# Side-chain replacements in a minibinder against a ribosomal RNA methyltransferase

The target is ribosomal RNA large subunit methyltransferase H from Bacteroidota.

Target sequence: MKITLIRLGKLHLPFAQAGFDEYSKRLKHYVKFNDELLVVTSKSKEEASIKKLEGEAILKKIQATDYLVLLDERGKSFSSPGFAKFIEQMQLKTNHLVFVIGGAYGFDESVYARANAQLSISEFTFSHQLVPLIFGEQLYRAFTIIKGEPYHHS

Starting binder sequence: SEEEREALKKRFQEYLDGVRLVASKFLEFLDENGGEIDEDSEPFKIFSQLVAYLARKMEEVEEEVKALQ

Backbone model:
């Protein structure tokens, strides 16, 4: 199974970028992990127009067989073992698991219509600069649980 | 078990190394931007949130270690 993280916002703080890069590196020991930054340029500053363009860019990256998960504060939250269980189940269901961190305005309706799941990485709001790192840490922890570091469930 | 305890110590060290990495990068950022700490600035607030997140993870590991004693 391959995992892709799609991001719509560039990280401008070097320590946030460095933290995310470290977890991305650790993840590549467990899984084929891709980080994709989508840059969407809009002449309109209208929220609905920006969301639509971002949604079109997201959906262009998604194939029919991909399992699409939106990282959304209103999504379902998981414990670390619960997230590990989810990842383990996805290894049996798909060859490509795609997570998306939305832009400043959230997701267009078309993205919600395509999505297979919505998850929350935290019950409280983090700065957009921290979301990739926190996701990376939580996904890394999930793989250490699955692979038995520190626990292997047998 | 001792295996579980050693795995938790390794996990604790990984978070501590994470704190050291982000702190080092924050100090480099400050140096490039005049070298002064502004506790009310966005970069400092975000750095503080990150350290607090990693510190909470370290506390969770310590609690798990105590549960093995």
């Amino acid at each position: 199974m391959k995992i892709t993280l799609i991001r719509l916002g560039k990280l401008h703080l070097p320590f946030a970028q460095a933290g995310f890069d470290e977890y991305s590196k650790r993840l590549k020991h467990y899984v084929k992990f891709n980080d994709e930054l989508l840059v969407v340029t809009s002449k309109s500053k209208e929220e609905a127009s920006i969301k639509k363009l971002e949604g079109e860019a997201i959906l262009k990256k998604i194939q029919a067989t991909d399992y699409l998960v939106l990282l959304d504060e209103r999504g379902k939250s998981f414990s670390s073992p619960g997230f590990a269980k989810f990842i383990e189940q996805m290894q049996l269901k798909t060859n490509h698991l795609v997570f998306v961190i939305g832009g400043a305005y959230g997701f267009d309706e078309s993205v919600y219509a395509r999505a297979n799941a919505q998850l929350s990485i935290s019950e409280f709001t983090f700065s957009h600069q921290l979301v990739p790192l926190i996701f990376g840490e939580q996904l890394y922890r999930a793989f250490t649980i699955i692979k038995g570091e520190p626990y292997h469930h047998s | 078990s001792e295996e579980e305890r050693e795995a938790l110590k390794k996990r604790f060290q990984e978070y501590l190394d994470g704190v050291r990495l982000v702190a080092s990068k924050f100090l480099e950022f400050l140096d490039e931007n005049g070298g002064e700490i502004d506790e009310d600035s966005e970069p400092f607030k975000i750095f503080s949130q990150l350290v607090a997140y990693l510190a909470r993870k370290m506390e969770e590991v310590e609690e798990e270690v105590k549960a093995l004693q």

All structures here are computed, and each replacement's effect on binding is inferred from those predictions rather than measured.

## Design 1: Q49E

Problem. Binder Gln49, in helix 2, only grazes target Ser127 and Leu130. With the starting binder as the baseline, in which direction does Q49E push predicted binding?

Solution. Sharply downward, so Gln49 stays. The variant cannot be placed reliably on the target. Glutamate is about the size of glutamine, which suggests that the added negative charge is the trouble.

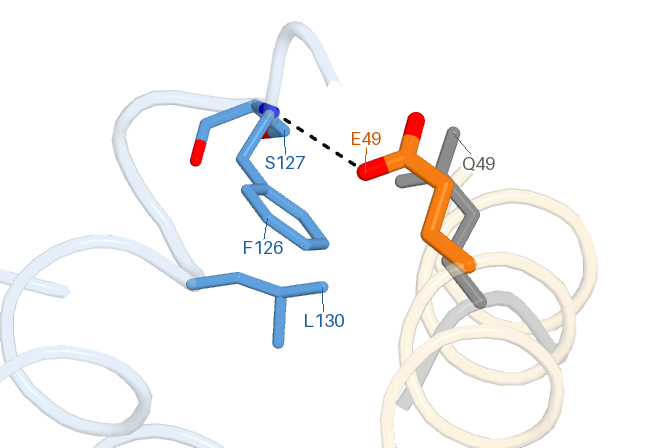
Q49E beside target Phe126, Ser127 and Leu130, with the old side chain in gray, the new one in orange and target residues in blue. Throughout, dashed lines are the polar contacts of just the one model drawn; a bond that most other predictions lack is treated as absent in the text.

## Design 2: R11E

Problem. Binder Arg11, in helix 1, lies against target Arg141, another positively charged residue. Is predicted binding preserved in the R11E variant?

Solution. Preserved and improved. Glu11 keeps the contact with target Arg141 and forms a salt bridge to it, as binder Glu14 now does too. Trading repulsion for attraction probably explains the gain. R11E enters the baseline.

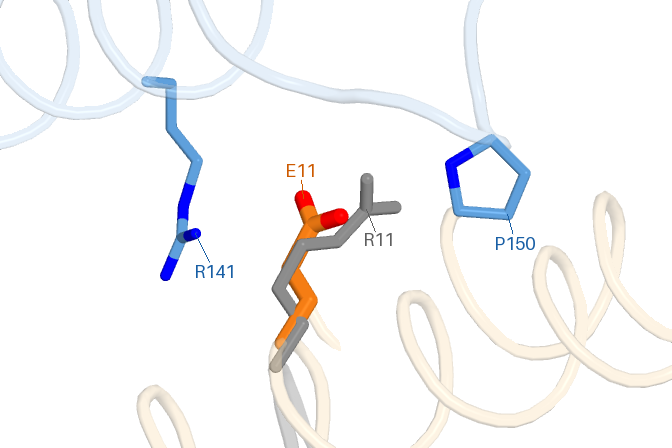
R11E with target Arg141 and Pro150.

## Design 3: F26Y

Problem. Binder Phe26, in helix 1, rests against target Phe15. Is predicted binding lower or higher after F26Y?

Solution. Neither; it is essentially the same. Tyr26 still meets target Phe15, so the shared aromatic ring seems to do the work. Elsewhere, binder Leu50 gains contact with target Phe15, while binder Phe29 loses target Leu13. The baseline keeps Phe26.

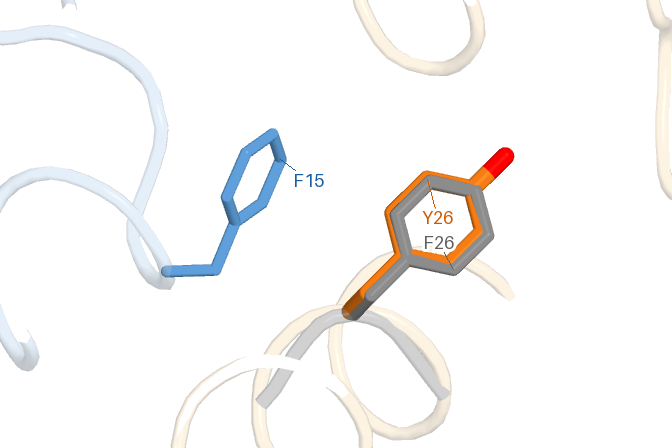
F26Y with target Phe15.

## Design 4: K25Y

Problem. Binder Lys25, in helix 1, lies along target Phe15 and Ala18. What would you expect if K25Y were applied to the baseline?

Solution. Expect much weaker binding. Tyr25 touches the same two target residues, although binder Tyr15 loses a hydrogen bond to target Arg141. The local contacts do not explain so large a drop; lysine's flexibility or charge may matter. Lys25 stays.

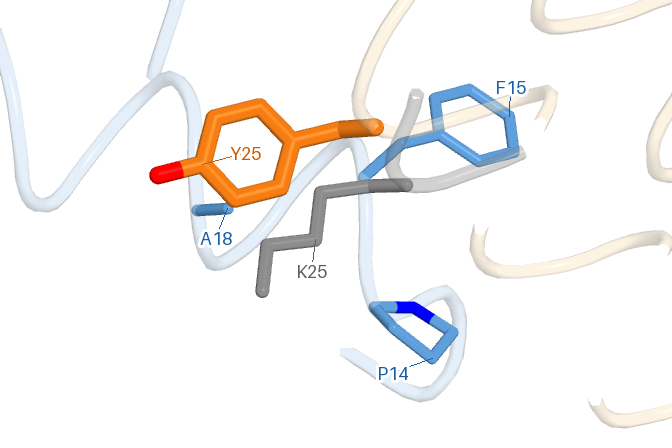
K25Y with target Pro14, Phe15 and Ala18.

## Design 5: Y15Q

Problem. Binder Tyr15, in helix 1, presses against target Glu137 and Arg141 and hydrogen-bonds to both. How should the Y15Q variant rank against the baseline in predicted binding?

Solution. Far below it. Gln15 hydrogen-bonds to target Tyr23 and Glu137 but lacks the ring's packing, and binder Glu14 loses its packing against target Tyr140 and its salt bridge to Arg141. New contacts, from binder Glu14 to target Arg26 and from binder Lys57 to target Ser80 and Glu137, do not compensate. The site probably needs the ring as well as a polar group, and Tyr15 is retained.

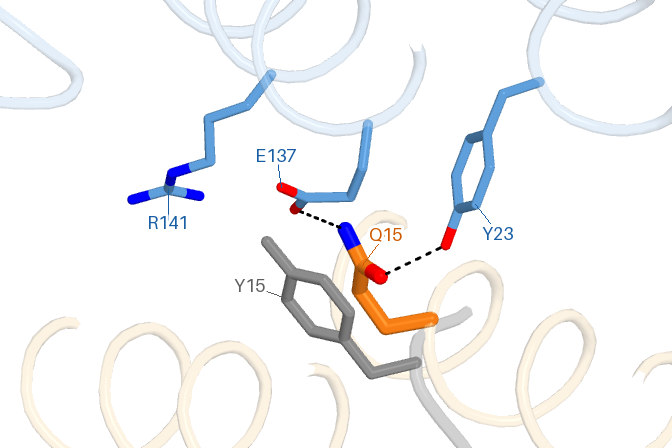
Y15Q with target Tyr23, Glu137 and Arg141.

## Design 6: L8M

Problem. Binder Leu8, early in helix 1, contacts target Tyr151. In which direction does L8M push predicted binding?

Solution. Downward. Met8 finds no consistent partner, and binder Glu14 loses its salt bridge to target Arg141. Binder Glu64 now pairs with that arginine, and binder Lys57 touches target Glu137. Branched leucine may sit against the target's ring more steadily than flexible methionine does. Leu8 stays.

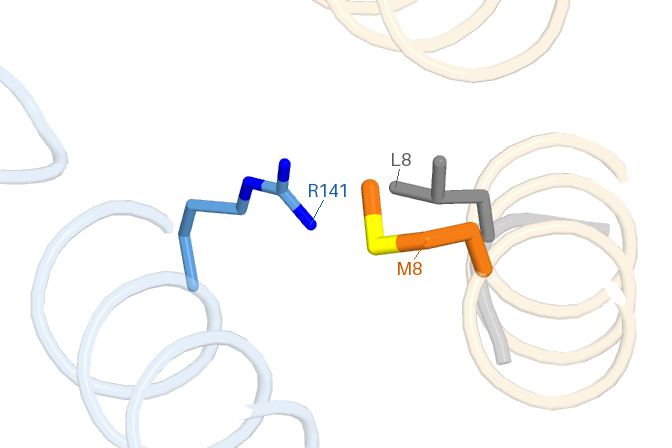
L8M with target Arg141, the old binder superimposed on the new pose.

## Design 7: K25F

Problem. Binder Lys25 meets target Phe15 and Ala18 from helix 1. Is predicted binding preserved in the K25F variant?

Solution. No, it is greatly reduced. Phe25 keeps both contacts, but the binder shifts on the target. Binder Phe29 gains target Phe15, while binder Glu14 loses its hydrogen bond and packing with target Tyr140. Tyrosine's hydroxyl was therefore probably not the main problem in K25Y, since neither ring substitutes for lysine. The baseline is unchanged.

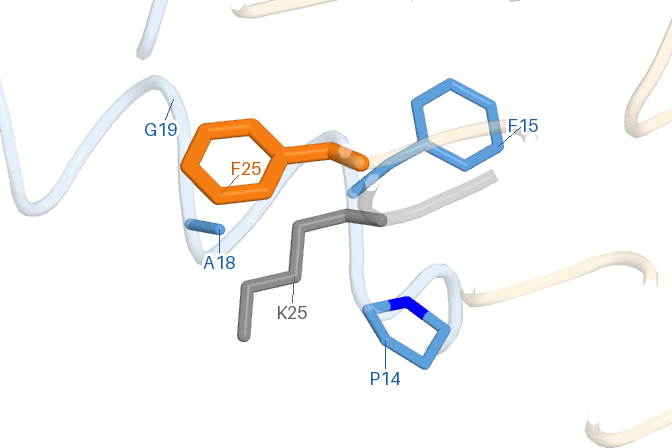
K25F with target Pro14, Phe15, Ala18 and Gly19.

## Design 8: V22A

Problem. Binder Val22, in helix 1, makes only glancing contact with target Phe15 and Gly19. Is predicted binding lower or higher after V22A?

Solution. Higher. Ala22 just brushes target Phe15; binder Leu50 gains contact with that ring, and binder Leu21 loses target Glu22. These small changes leave the cause unclear. A smaller side chain may let the surfaces settle together, and alanine also favors a helix more than valine does. V22A joins R11E in the baseline.

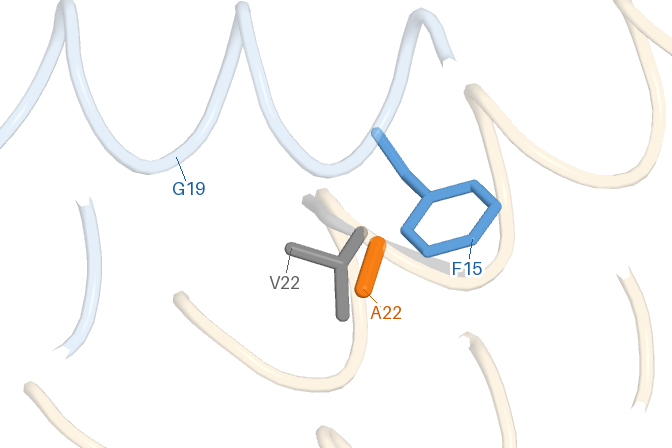
V22A with target Phe15 and Gly19.

## Design 9: E14Y

Problem. Binder Glu14, in helix 1, sits against target Tyr140 and hydrogen-bonds to it. What would you expect from E14Y?

Solution. Expect far weaker binding. Tyr14 instead engages target Arg26, through packing and a backbone hydrogen bond. Binder Tyr15 picks up target Tyr23 and Tyr140, and binder Asp17 forms a salt bridge to target Arg26. However, binder Glu11 loses its packing against target Arg141, and binder Phe29 loses target Leu13 and Pro14. The bulky ring seems to win nearby contacts at a cost to both ends of the interface. Glu14 stays.

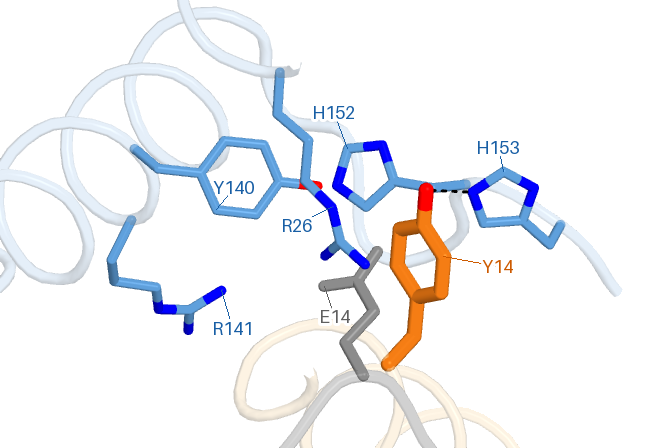
E14Y with target Arg26, Tyr140, Arg141, His152 and His153.

## Design 10: F26Y

Problem. Binder Phe26 still touches target Phe15, now with Ala22 one turn away in binder helix 1. How should F26Y rank against this baseline in predicted binding?

Solution. About level with it. Tyr26 holds its contact with target Phe15, though binder Leu50 loses its own. With either valine or alanine at binder position 22, the hydroxyl appears tolerated but unhelpful. Phe26 is kept.

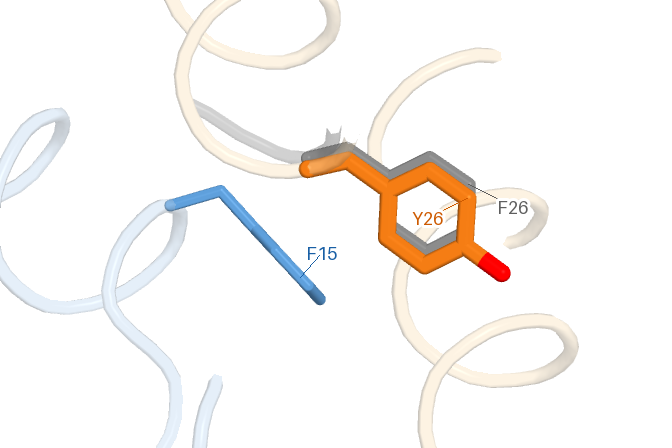
F26Y beside target Phe15.

## Design 11: K25I

Problem. Binder Lys25 offers target Phe15 and Ala18 a long, unbranched side chain. In which direction does K25I push predicted binding?

Solution. Steeply downward, and no dependable bound arrangement emerges. Isoleucine is shorter, uncharged and branched next to the backbone, and any of these differences could contribute. The penalty at this position evidently extends beyond aromatic rings. Lys25 remains.

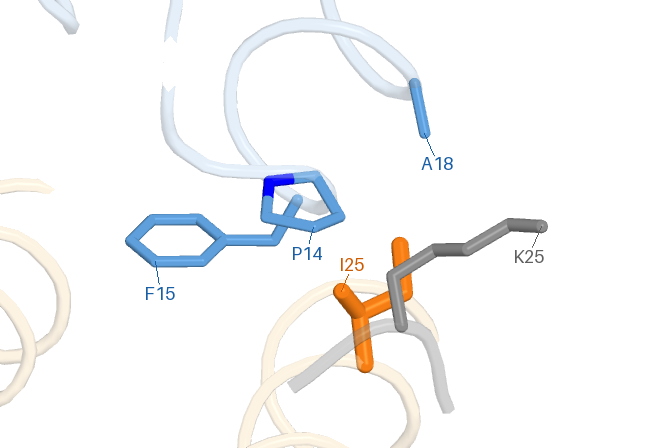
K25I with target Pro14, Phe15 and Ala18.

## Design 12: Q49E

Problem. In the current baseline, binder Gln49 hydrogen-bonds from helix 2 to the backbone of Ser127, in a target loop. Is predicted binding preserved with Q49E?

Solution. No, it falls a long way. Glu49 bonds to both the backbone and the side chain of target Ser127, the binder shifts, and binder Tyr53 gains a hydrogen bond to target Gln138. These added bonds do not account for the loss. One explanation that also fits Design 1 is the cost of drawing a charge out of water without a positive partner. Gln49 stays.

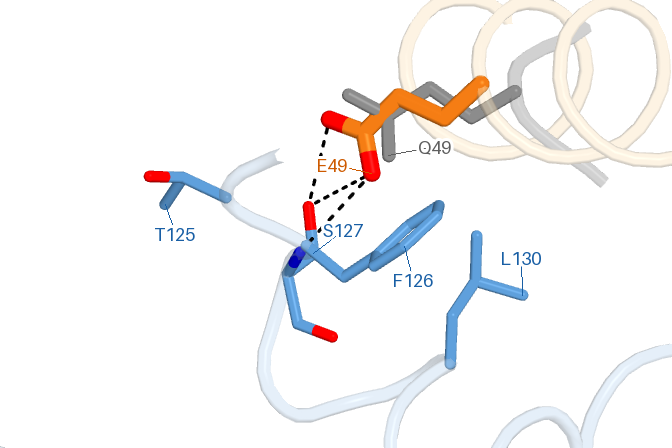
Q49E with target Thr125, Phe126, Ser127 and Leu130.

## Design 13: K25L

Problem. The partners of binder Lys25, target Phe15 and Ala18, are both nonpolar. Is predicted binding lower or higher after K25L?

Solution. Much lower, and the binder's position becomes uncertain. Leucine suits helices well, so poor helix formation is unlikely to be the common cause here. Tyrosine, phenylalanine, isoleucine and leucine all remove a flexible chain with a positive tip. That combination may be what counts, although the lysine shows no salt bridge to the target. The baseline keeps Lys25.

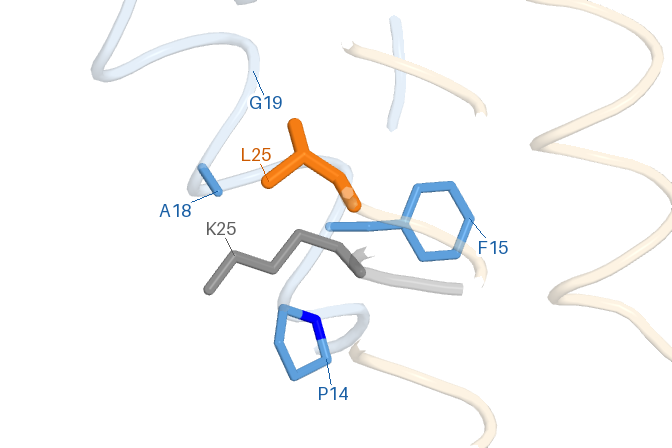
K25L with target Pro14, Phe15, Ala18 and Gly19.

## Design 14: F29H

Problem. Binder Phe29, late in helix 1, covers target Leu13 and Pro14. What would you expect if F29H were applied?

Solution. Expect much weaker binding. The modelled complex is too uncertain for its contacts to be read. Histidine's smaller, more polar ring is probably a poor cover for this hydrophobic patch. Phe29 stays.

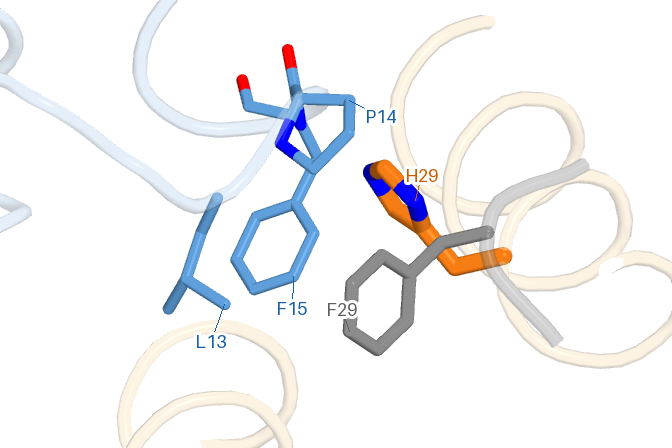
F29H with target Leu13, Pro14 and Phe15, the variant superimposed on the earlier design's pose.

## Design 15: F47K

Problem. Binder Phe47, in helix 2, contacts target Phe15. How should the F47K variant rank against the baseline in predicted binding?

Solution. Far below it, with no reliable placement on the target. The replacement likely removes part of the nonpolar cluster around target Phe15 and puts a charge in its place. Lysine suits binder position 25 beside the same ring, but that preference does not transfer. Phe47 is retained.

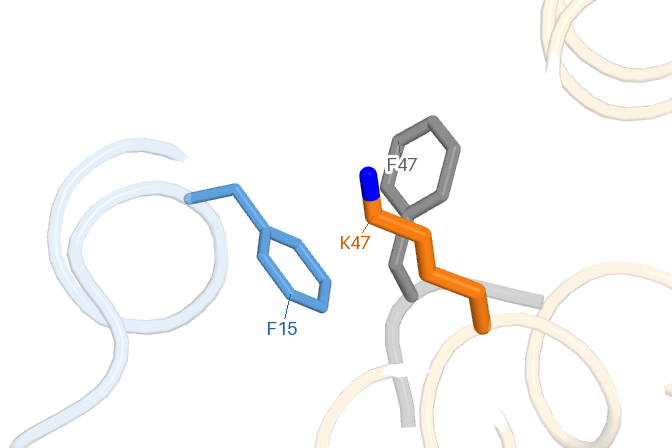
F47K with target Phe15.

## Design 16: L50R

Problem. Binder Leu50, in helix 2, nestles among target Phe15, Leu130 and Leu133. In which direction does L50R push predicted binding?

Solution. Strongly downward, and the prediction yields no trustworthy complex. Arginine's large, charged head would probably be crowded among these hydrophobic side chains, which cannot replace the water it gives up. Leu50 stays.

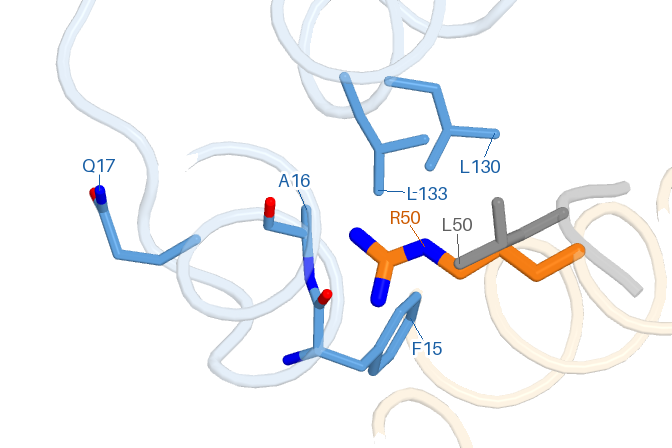
L50R with target Phe15, Ala16, Gln17, Leu130 and Leu133, the variant superimposed on the earlier design's pose.

## Design 17: G18M

Problem. Binder Gly18, midway along helix 1, has no consistent contact with the target. Is predicted binding preserved in the G18M variant?

Solution. Preserved and improved. Met18 reaches Gly19, Glu22 and Tyr23 on a target helix, and binder Tyr53 gains a hydrogen bond to target Gln138. Methionine probably fills space left open by the two glycines, and may also steady the binder's helix. G18M is carried into the baseline.

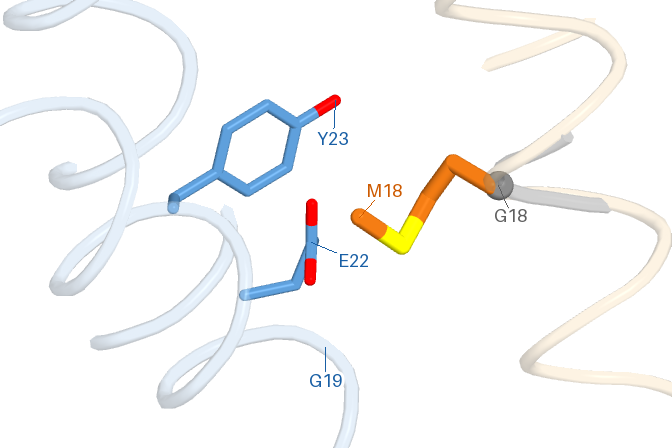
G18M with target Gly19, Glu22 and Tyr23.

## Design 18: Y15S

Problem. In this baseline, binder Tyr15 leans on target Glu137 from helix 1 and hydrogen-bonds to it. Is predicted binding lower or higher after Y15S?

Solution. Lower. Ser15 makes no lasting contact, and a new salt bridge from binder Lys57 to target Glu137 does not make up the difference. Serine has a hydroxyl but apparently lacks the reach. As with Y15Q, the missing ring probably matters, and Tyr15 stays.

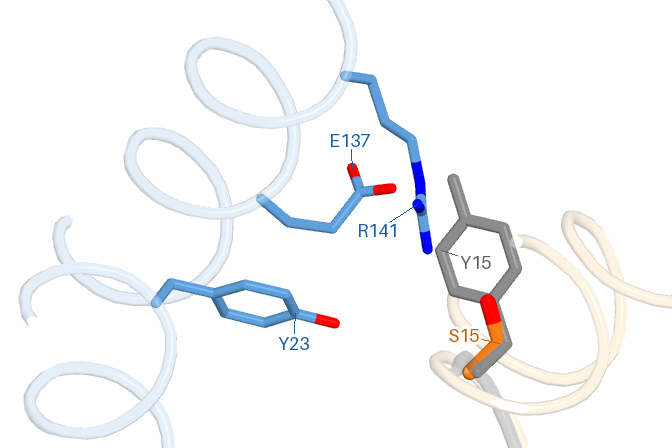
Y15S with target Tyr23, Glu137 and Arg141.

## What this target wants from a binder

The best design overall is Design 17, which carries R11E, G18M and V22A and is predicted to bind far better than the starting binder.

Final binder sequence: SEEEREALKKEFQEYLDMVRLAASKFLEFLDENGGEIDEDSEPFKIFSQLVAYLARKMEEVEEEVKALQ

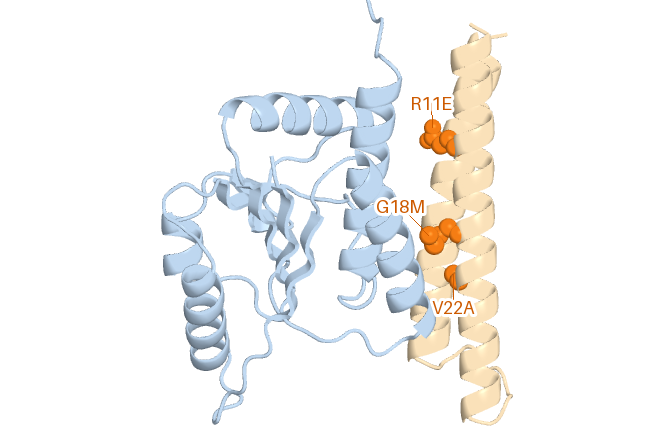
The final complex, with the target in pale blue, the binder in pale orange and the side chains that differ from the start as orange spheres.

The predictions favor a nonpolar surface over target Leu13, Pro14, Phe15, Leu130 and Leu133. Binder Phe26, Phe29, Phe47 and Leu50 supply it, along with Pro43 and Ile46, which are untested. Binder position 26 also accepts tyrosine. Nearby on the binder, position 22 does better with alanine than valine, position 18 with a space-filling methionine than glycine, and position 25 with lysine than any replacement tried.

Around target Glu137, Tyr140 and Arg141, the predictions favor matched polar groups that also pack: binder Glu11 opposite the arginine, Glu14 against the tyrosine, and Tyr15 on the glutamate, joined there by the untested Tyr53. They also prefer a neutral glutamine at binder position 49, beside the target's Ser127 loop, and leucine over methionine at binder position 8.

The binder features they disfavor are a positive charge at 11, a negative charge at 49, polar or charged side chains at 29, 47 and 50, aromatic or branched hydrophobic ones at 25, a bulky ring at 14, and loss of the ring at 15.